Biochemist: The target is a bacterial polyketide cyclase: MAHYRTTISSTWDAMTAFAYMADFSNAATWDPGVVTARQVSSSDVGLGTRFELLASFNGRQLPLTYEVTVFEPPRRVVLRAETDMVLSVDEITFSPSAQGCEVTYDADLRTRGWFKLTAPVIALLFKGIGTRARVGLERELNP

The starting minibinder is: DSKEEIKELIKELLKKVKKVLEEMGVENLEELMKTFEKALKKIVKKNSPDEVIDFLAMVKAMSQ

In silico complex, binder last:
């Protein structure tokens, strides 16, 4: 199991930060591993909303469809993607602060089946991605 | 050809992953890389070519 957790101070109030982060179509702006991100369900962002995130590698597109499984504005959203290879769960929480709010991003990636044999390497790589995505997140949350 | 594509993806992936882990200052790098390569070979043997290619693409994306 690979895990990354970070807390970022934001100048936005909690509801504004929540609305930005819960809309995973924004993910390509802050996650360098995501080439494109779009909402693929027809409703406003809320429980059950689905987003398709694409990574591109040597001309191959790797789609992950995230679904909002918890939607508790302005404090908490959880997004989940599952394939035969992996389970990804991203929990984002928002706590009011003197500056605006504190945003905690808690990302969990589990390999499934035979892919578990790579877990030690995946955990290290995931930590590196988290560190790079944090830089983008900090920028977006403090315009 | 899927088989040839997988072989090339693994070669490229091992090189990139090793570089990233080396830059992170990982201890026992050579042992970790040997274990990883062995794991990838098992995964190729036990899963469909499409699943393998998608997984390798995912790991490569994580190494960027």
């Amino acid at each position: 199991m690979a895990h990354y957790r970070t807390t970022i101070s934001s100048t936005w109030d909690a509801m504004t930060a929540f609305a930005y982060m819960a809309d995973f179509s924004n993910a390509a702006t802050w996650d360098p591993g995501v080439v494109t991100a779009r909402q693929v369900s027809s409703s406003d962002v809320g429980l059950g909303t689905r987003f398709e995130l694409l990574a591109s590698f040597n001309g191959r597109q790797l789609p992950l469809t995230y679904e909002v499984t918890v939607f508790e504005p302005p404090r908490r959203v959880v997004l989940r993607a599952e394939t035969d290879m992996v389970l990804s769960v991203d929990e984002i929480t928002f706590s009011p602060s003197a500056q605006g709010c504190e945003v905690t991003y808690d990302a969990d990636l589990r390999t499934r089946g035979w892919f578990k044999l790579t877990a030690p390497v995946i955990a290290l790589l995931f930590k590196g991605i988290g560190t790079r995505a944090r830089v983008g997140l900090e920028r977006e949350l403090n315009p | 050809d899927s088989k040839e594509e997988i072989k090339e993806l693994i070669k490229e992936l091992l090189k990139k992953v090793k570089k990233v882990l080396e830059e992170m200052g990982v201890e026992n790098l050579e042992e970790l890389m040997k274990t990883f390569e062995k794991a990838l070979k098992k995964i190729v043997k036990k899963n469909s070519p499409d699943e393998v290619i998608d997984f390798l693409a995912m790991v490569k994306a994580m190494s960027q």

Structural biologist: The structures and binding effects are all computed, and none has been tested experimentally.

Biochemist: The first trial puts leucine in place of both Ile53 and Asp54 in the binder's third helix. Both touch the target's Arg60, the aspartate through a salt bridge. Is binding unchanged?

Structural biologist: No, predicted binding goes down. Leu54 keeps aspartate's packing against target Leu62 and Met85 but cannot pair with a charge, a likely cost. Leu53 only grazes Arg60.

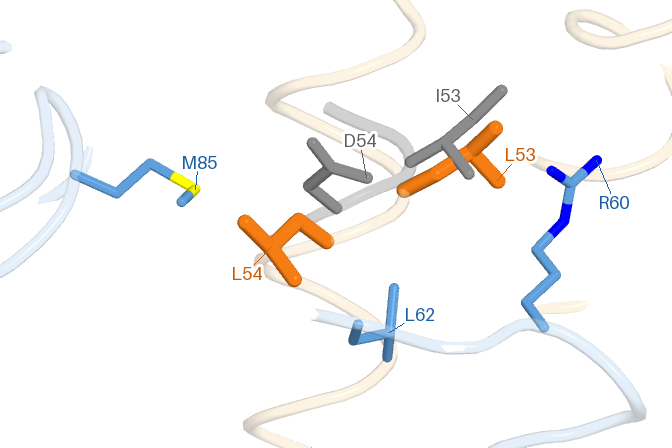
Leucines at 53 and 54 near Arg60, Leu62 and Met85, with old side chains gray, new ones orange and target residues blue. These views use one predicted model apiece and draw its polar contacts as dashes; only those that persist from model to model count as bonds in the text.

Biochemist: Next come aspartate in place of Glu5, tyrosine in place of Lys60 and aspartate in place of Ser63. The originals respectively graze target Arg60, lie against Phe57 and graze Leu125. Is this a gain-of-binding variant?

Structural biologist: No, it is predicted to lose binding. Asp5 has no steady partner, Tyr60 still meets Phe57, and Asp63 presses a charge against hydrophobic Leu125, perhaps unfavorably.

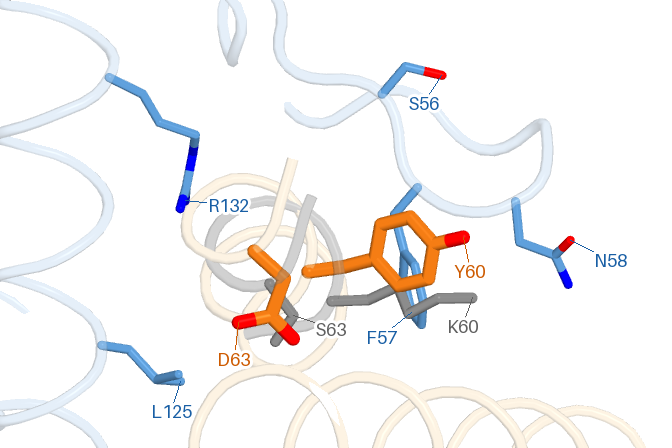
Tyrosine at 60 and aspartate at 63, with target Phe57 and Leu125.

Biochemist: Take methionine in place of Ile53, against target Arg60, and isoleucine in place of Ala61, which hardly reaches Ala55 and Ile129. Would binding be unaffected?

Structural biologist: No, it is expected to rise, and this becomes the parent sequence. Met53 stays against Arg60, while Ile61 packs against target Ala55 and Phe57, plausibly filling space alanine leaves empty.

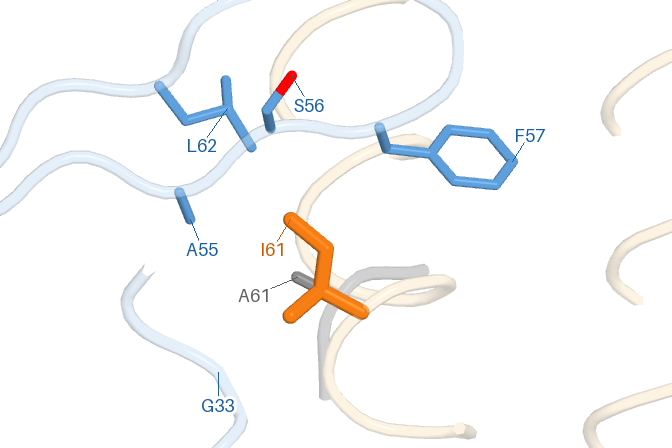
Isoleucine at 61 beside target Ala55 and Phe57.

Biochemist: Is methionine in place of Leu21, with valine in place of Ile43, an upgrade? The first-helix leucine touches target Val121 and Leu124; the second-helix isoleucine touches Trp114 and Phe115.

Structural biologist: No, a predicted downgrade. Met21 trades Val121 for Leu125, and the shorter Val43 loses Trp114. Either could loosen the hydrophobic fit along this target helix.

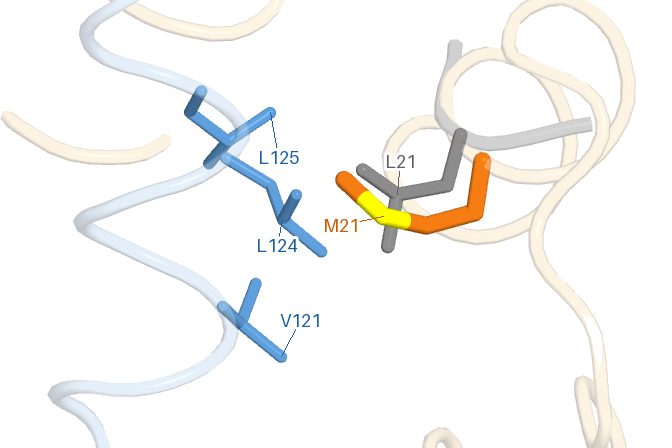
Methionine at 21 near target Val121, Leu124 and Leu125.

Biochemist: Now tyrosine in place of that Leu21, and glutamate in place of Asp54, the partner of target Arg60. True or false: binding strengthens.

Structural biologist: False; modeled binding gets much weaker. Tyr21 keeps its packing and hydrogen-bonds to Val121's backbone, but Glu54 loses Arg60 and Leu62. The salt bridge seems to need aspartate's length as well as its charge.

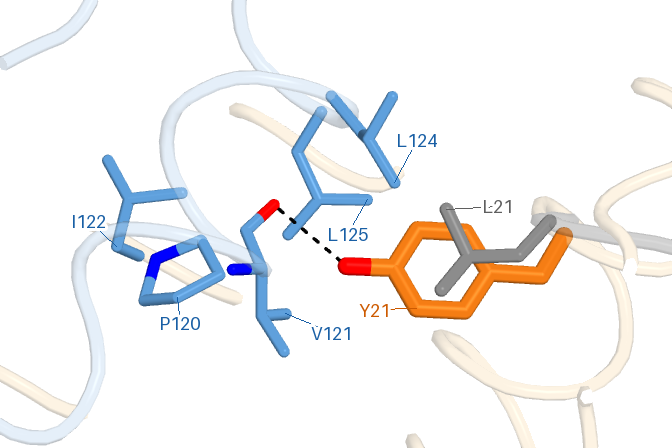
Tyrosine at 21 beside target Val121 and Leu124.

Biochemist: Does glutamate in place of Phe36, with threonine in place of Phe55, leave binding unchanged? Phe36 covers target Thr118 and Val121; Phe55 covers Met85, Phe115 and Thr118.

Structural biologist: No, predicted binding falls sharply, and no reliable complex emerges. Replacing both rings with polar groups probably strips the interface's hydrophobic center.

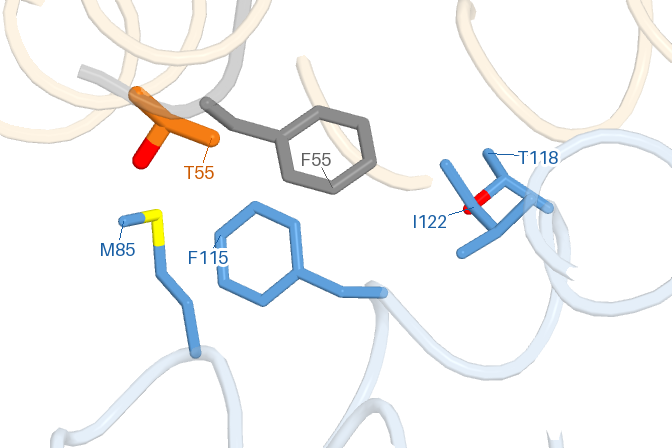
Threonine at 55, overlaid on the parent's pose, near target Met85, Phe115 and Thr118.

Biochemist: Would isoleucine in place of Leu32, against target Val121, and leucine in place of Met53, against Arg60, gain binding?

Structural biologist: No, the prediction is neutral, so the parent sequence stays. Ile32 only brushes Val121, and Leu53 keeps Arg60. Leucine seems tolerable at 53, pointing to Asp54's loss as the first trial's problem.

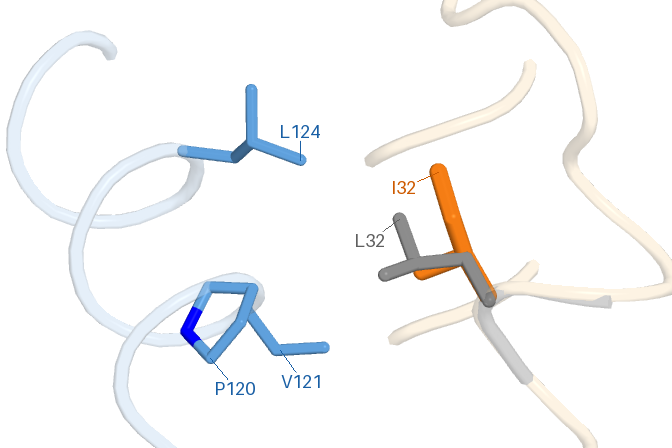
Isoleucine at 32 near target Val121.

Biochemist: Would binding be unaffected by lysine in place of Leu32 and leucine in place of Ala39? Those second-helix residues meet target Val121 and Leu117, respectively.

Structural biologist: No, it is expected to drop steeply, with no dependable pose. Lysine may bring charge into a greasy patch, and leucine may crowd Leu117.

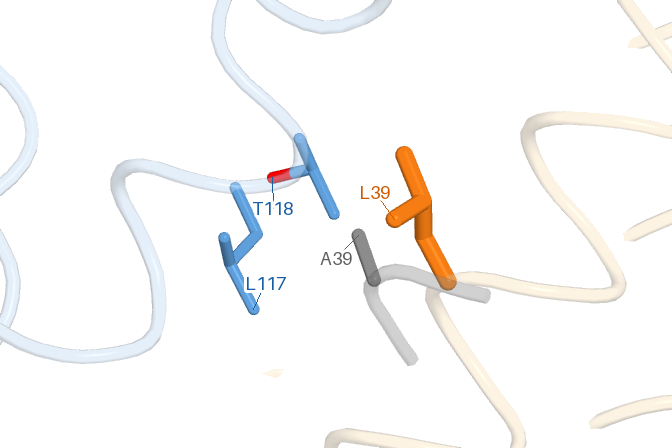
Leucine at 39 with target Leu117 and Thr118.

Biochemist: Consider glutamate in place of both Asn47 and Asp50, and leucine in place of Glu51. Asn47, in a loop, touches target Phe115, Asp50 bonds to Arg60, and Glu51 sits near Asp84. An upgrade?

Structural biologist: Yes, a predicted upgrade, and the new parent sequence. Glu47 keeps Phe115, Glu50 barely reaches Arg60, and Leu51 nestles against Asp84, Met85 and Phe115. Swapping like-charge repulsion for packing probably helps, though no mutation is isolated.

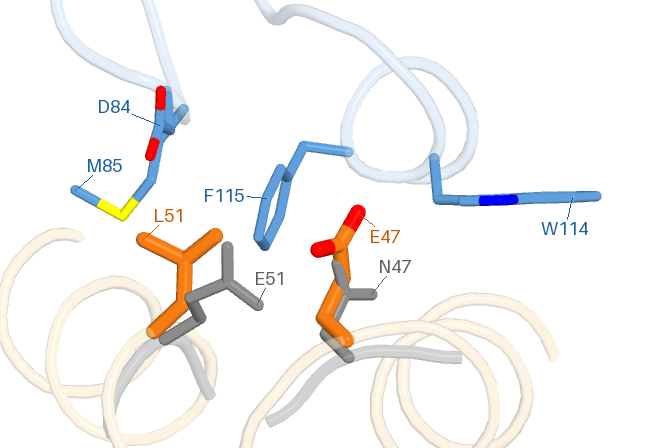
Leucine at 51 and glutamate at 47, with target Asp84, Met85 and Phe115.

Biochemist: Then phenylalanine in place of Leu40, arginine in place of Glu47 and asparagine in place of Ile61. Leu40 grazes target Thr118, Glu47 touches Phe115, and Ile61 contacts Ala55 and Phe57. True or false: binding strengthens.

Structural biologist: False; it is predicted to weaken greatly, leaving the pose uncertain. Polar asparagine may forfeit isoleucine's packing, but either other mutation could contribute.

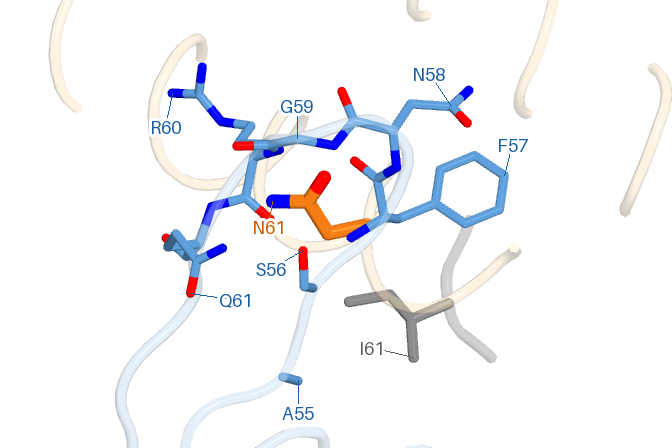
Asparagine at 61, overlaid on the parent's pose, near target Ala55 and Phe57.

Biochemist: What about glutamine in place of Ala39, tryptophan in place of Ile43 and glutamate in place of Phe55? Ala39 meets target Leu117, Ile43 meets Trp114 and Phe115, and Phe55 spans Met85, Phe115, Thr118 and Ile122. Is binding unchanged?

Structural biologist: No, computed binding plunges, without a trustworthy pose. Glutamate would bury a charge in Phe55's largely hydrophobic pocket, and the other two add bulk.

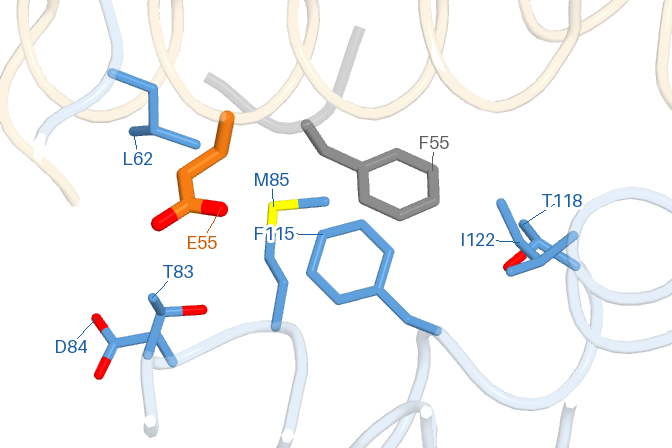
Glutamate at 55 among target Met85, Phe115, Thr118 and Ile122.

Biochemist: Next are leucine in place of Phe36, asparagine in place of Phe55 and phenylalanine in place of Gln64. Both original rings touch target Thr118, and Gln64 makes a backbone hydrogen bond with Arg132. A gain-of-binding variant?

Structural biologist: No, a heavy predicted loss, again with no convincing complex. Every polar replacement of Phe55 has this result, suggesting the ring matters, although none comes alone.

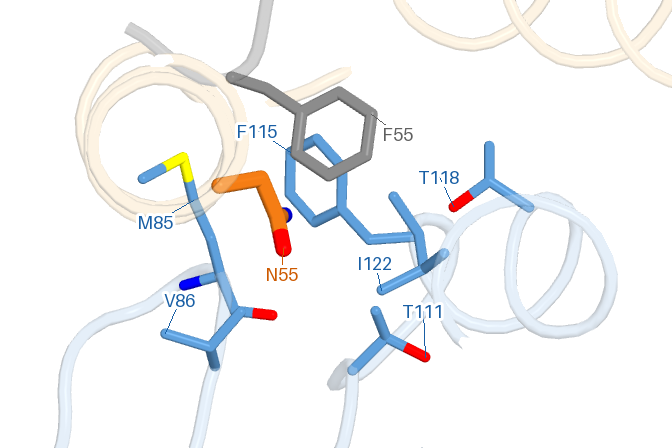
Asparagine at 55, overlaid on the parent's pose, near target Met85, Phe115 and Ile122.

Biochemist: Would isoleucine in place of Leu51, with asparagine in place of Lys60, leave binding unaffected? Leu51 contacts target Asp84, Met85 and Phe115; Lys60 contacts Phe57.

Structural biologist: No, modeled binding drops. Both new residues keep those partners, so the contacts don't explain it.

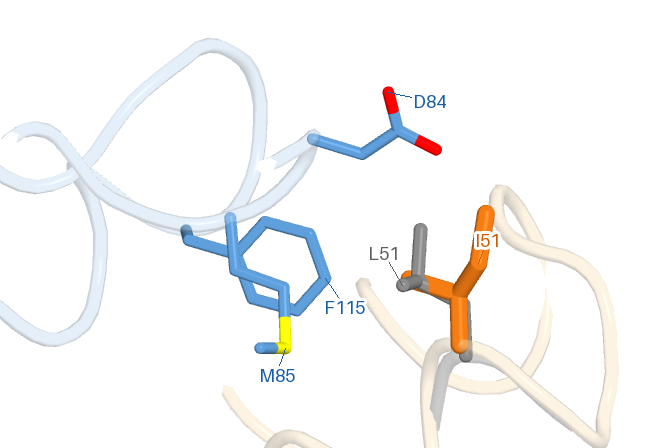
Isoleucine at 51 with target Asp84, Met85 and Phe115.

Biochemist: Is valine in place of Ala39, with leucine in place of Met62, an upgrade? Ala39 touches target Leu117. Met62 reaches Leu109, Ile122, Leu125, Phe126 and Ile129, with a backbone hydrogen bond to Arg132.

Structural biologist: No, a large predicted downgrade. Val39 adds Thr118, but Leu62 retains only Ile122 and Leu125. This pocket probably needs methionine's long, flexible chain.

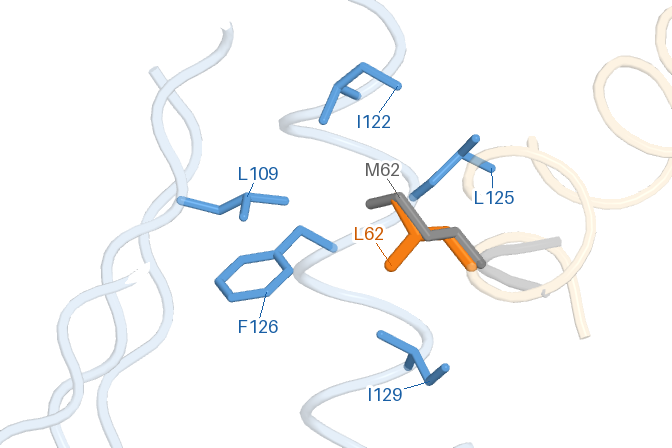
Leucine at 62 near target Leu109, Ile122, Leu125, Phe126 and Ile129.

Biochemist: Now glycine in place of Ala39, against target Leu117, and glutamate in place of Lys60, against Phe57. True or false: binding strengthens.

Structural biologist: True, predicted binding improves, giving a new parent sequence. Glu60 keeps Phe57, Gly39 only skims Leu117 and Thr118, and the binder's Leu40 now packs against Thr118. Glycine may let the helices sit closer, though glutamate could also contribute.

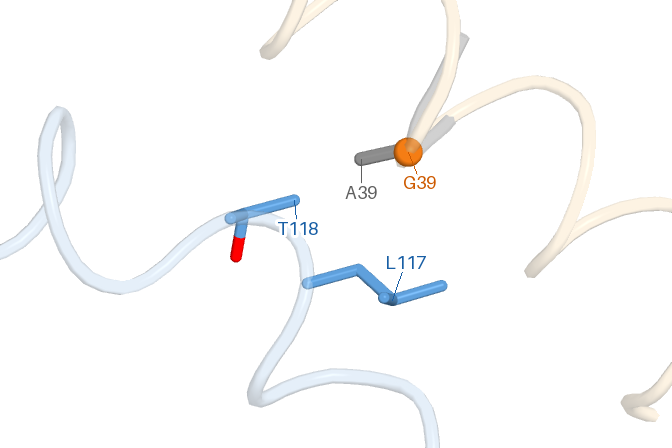
Glycine at 39 beside target Leu117 and Thr118.

Biochemist: Does valine in place of that Gly39, with glutamine in place of Met53 against target Arg60, leave binding unchanged?

Structural biologist: No, predicted binding goes down, although Gln53 hydrogen-bonds to Arg60 and Val39 contacts Leu117 and Thr118. The binder's Leu40 loses Thr118 and its Lys42 loses Leu117, suggesting valine props the helices apart.

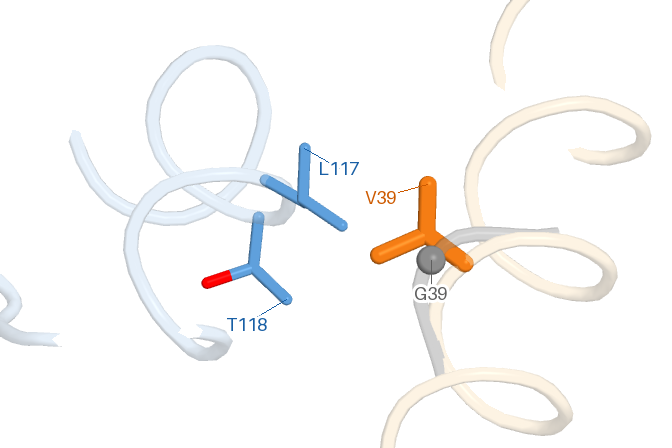
Valine at 39 beside target Leu117 and Thr118.

Biochemist: Take leucine in place of Phe36, on target Thr118 and Val121, and tyrosine in place of Asp54, paired with Arg60. Is that a gain-of-binding variant?

Structural biologist: No, it is expected to lose considerably. Leu36 keeps both partners. Tyr54 packs against target Leu62, Pro63 and Met85 and hydrogen-bonds to Pro63's backbone, yet that apparently cannot replace the salt bridge. The smaller residue at 36 may cost something too.

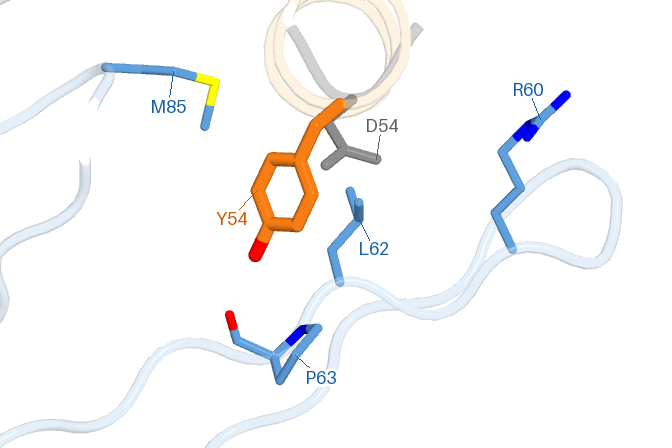
Tyrosine at 54 with target Arg60, Leu62, Pro63 and Met85.

Biochemist: Would binding be unaffected by alanine in place of Val17 and valine in place of Leu51? Val17 brushes target Val121 and Leu125; Leu51 contacts Asp84, Met85 and Phe115.

Structural biologist: No, computed binding drops. Ala17 only brushes Leu125, and Val51 keeps just Phe115, probably too short to reach the others.

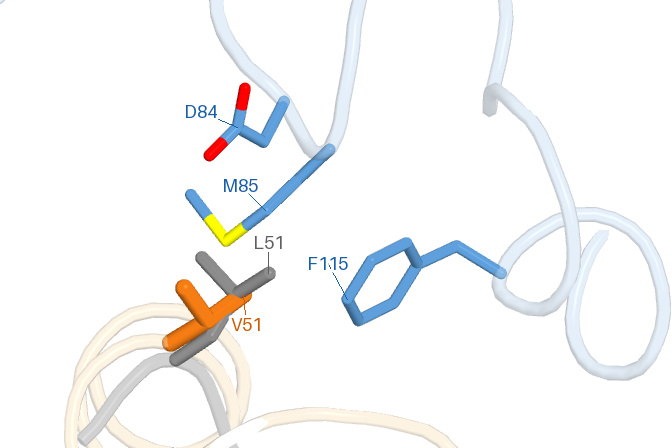
Valine at 51 near target Asp84, Met85 and Phe115.

Biochemist: Which design comes out best?

Structural biologist: The parent sequence carrying Gly39, Glu47, Glu50, Leu51, Met53, Glu60 and Ile61, with a confidently modeled interface and far better predicted binding than the start: DSKEEIKELIKELLKKVKKVLEEMGVENLEELMKTFEKGLKKIVKKESPELVMDFLAMVEIMSQ

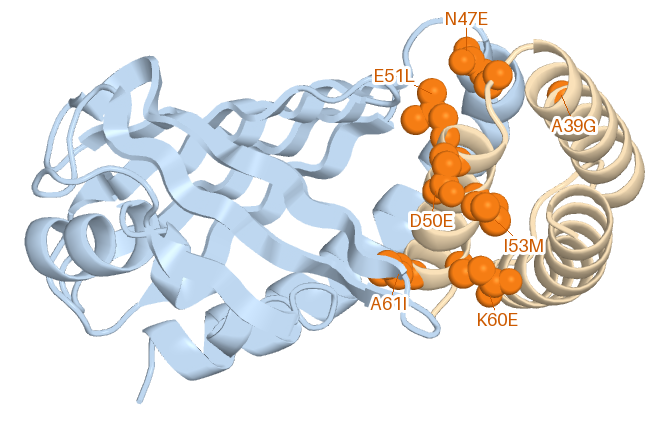
The final complex, target pale blue and binder pale orange, with side chains that differ from the start as orange spheres.

Biochemist: What does this target want from a binder?

Structural biologist: The predictions favor hydrophobic cover along the target's helical stretch from Trp114 to Ile129, supplied by the binder's Leu21, Phe36, Ile43, Phe55 and long-reaching Met62. They favor a tiny residue at 39, leucine at 51 beside target Asp84 and Met85, isoleucine at 61 against target Ala55 and Phe57, and aspartate at 54 to pair with target Arg60. Positions 32 and 53 appear to tolerate similar hydrophobic side chains. Since mutations always come together, each preference is an inference, but the predictions argue against bulk at 39, negative charge at 51, polar residues at 55, a shorter reach at 62, and giving up Asp54's salt bridge for extra packing.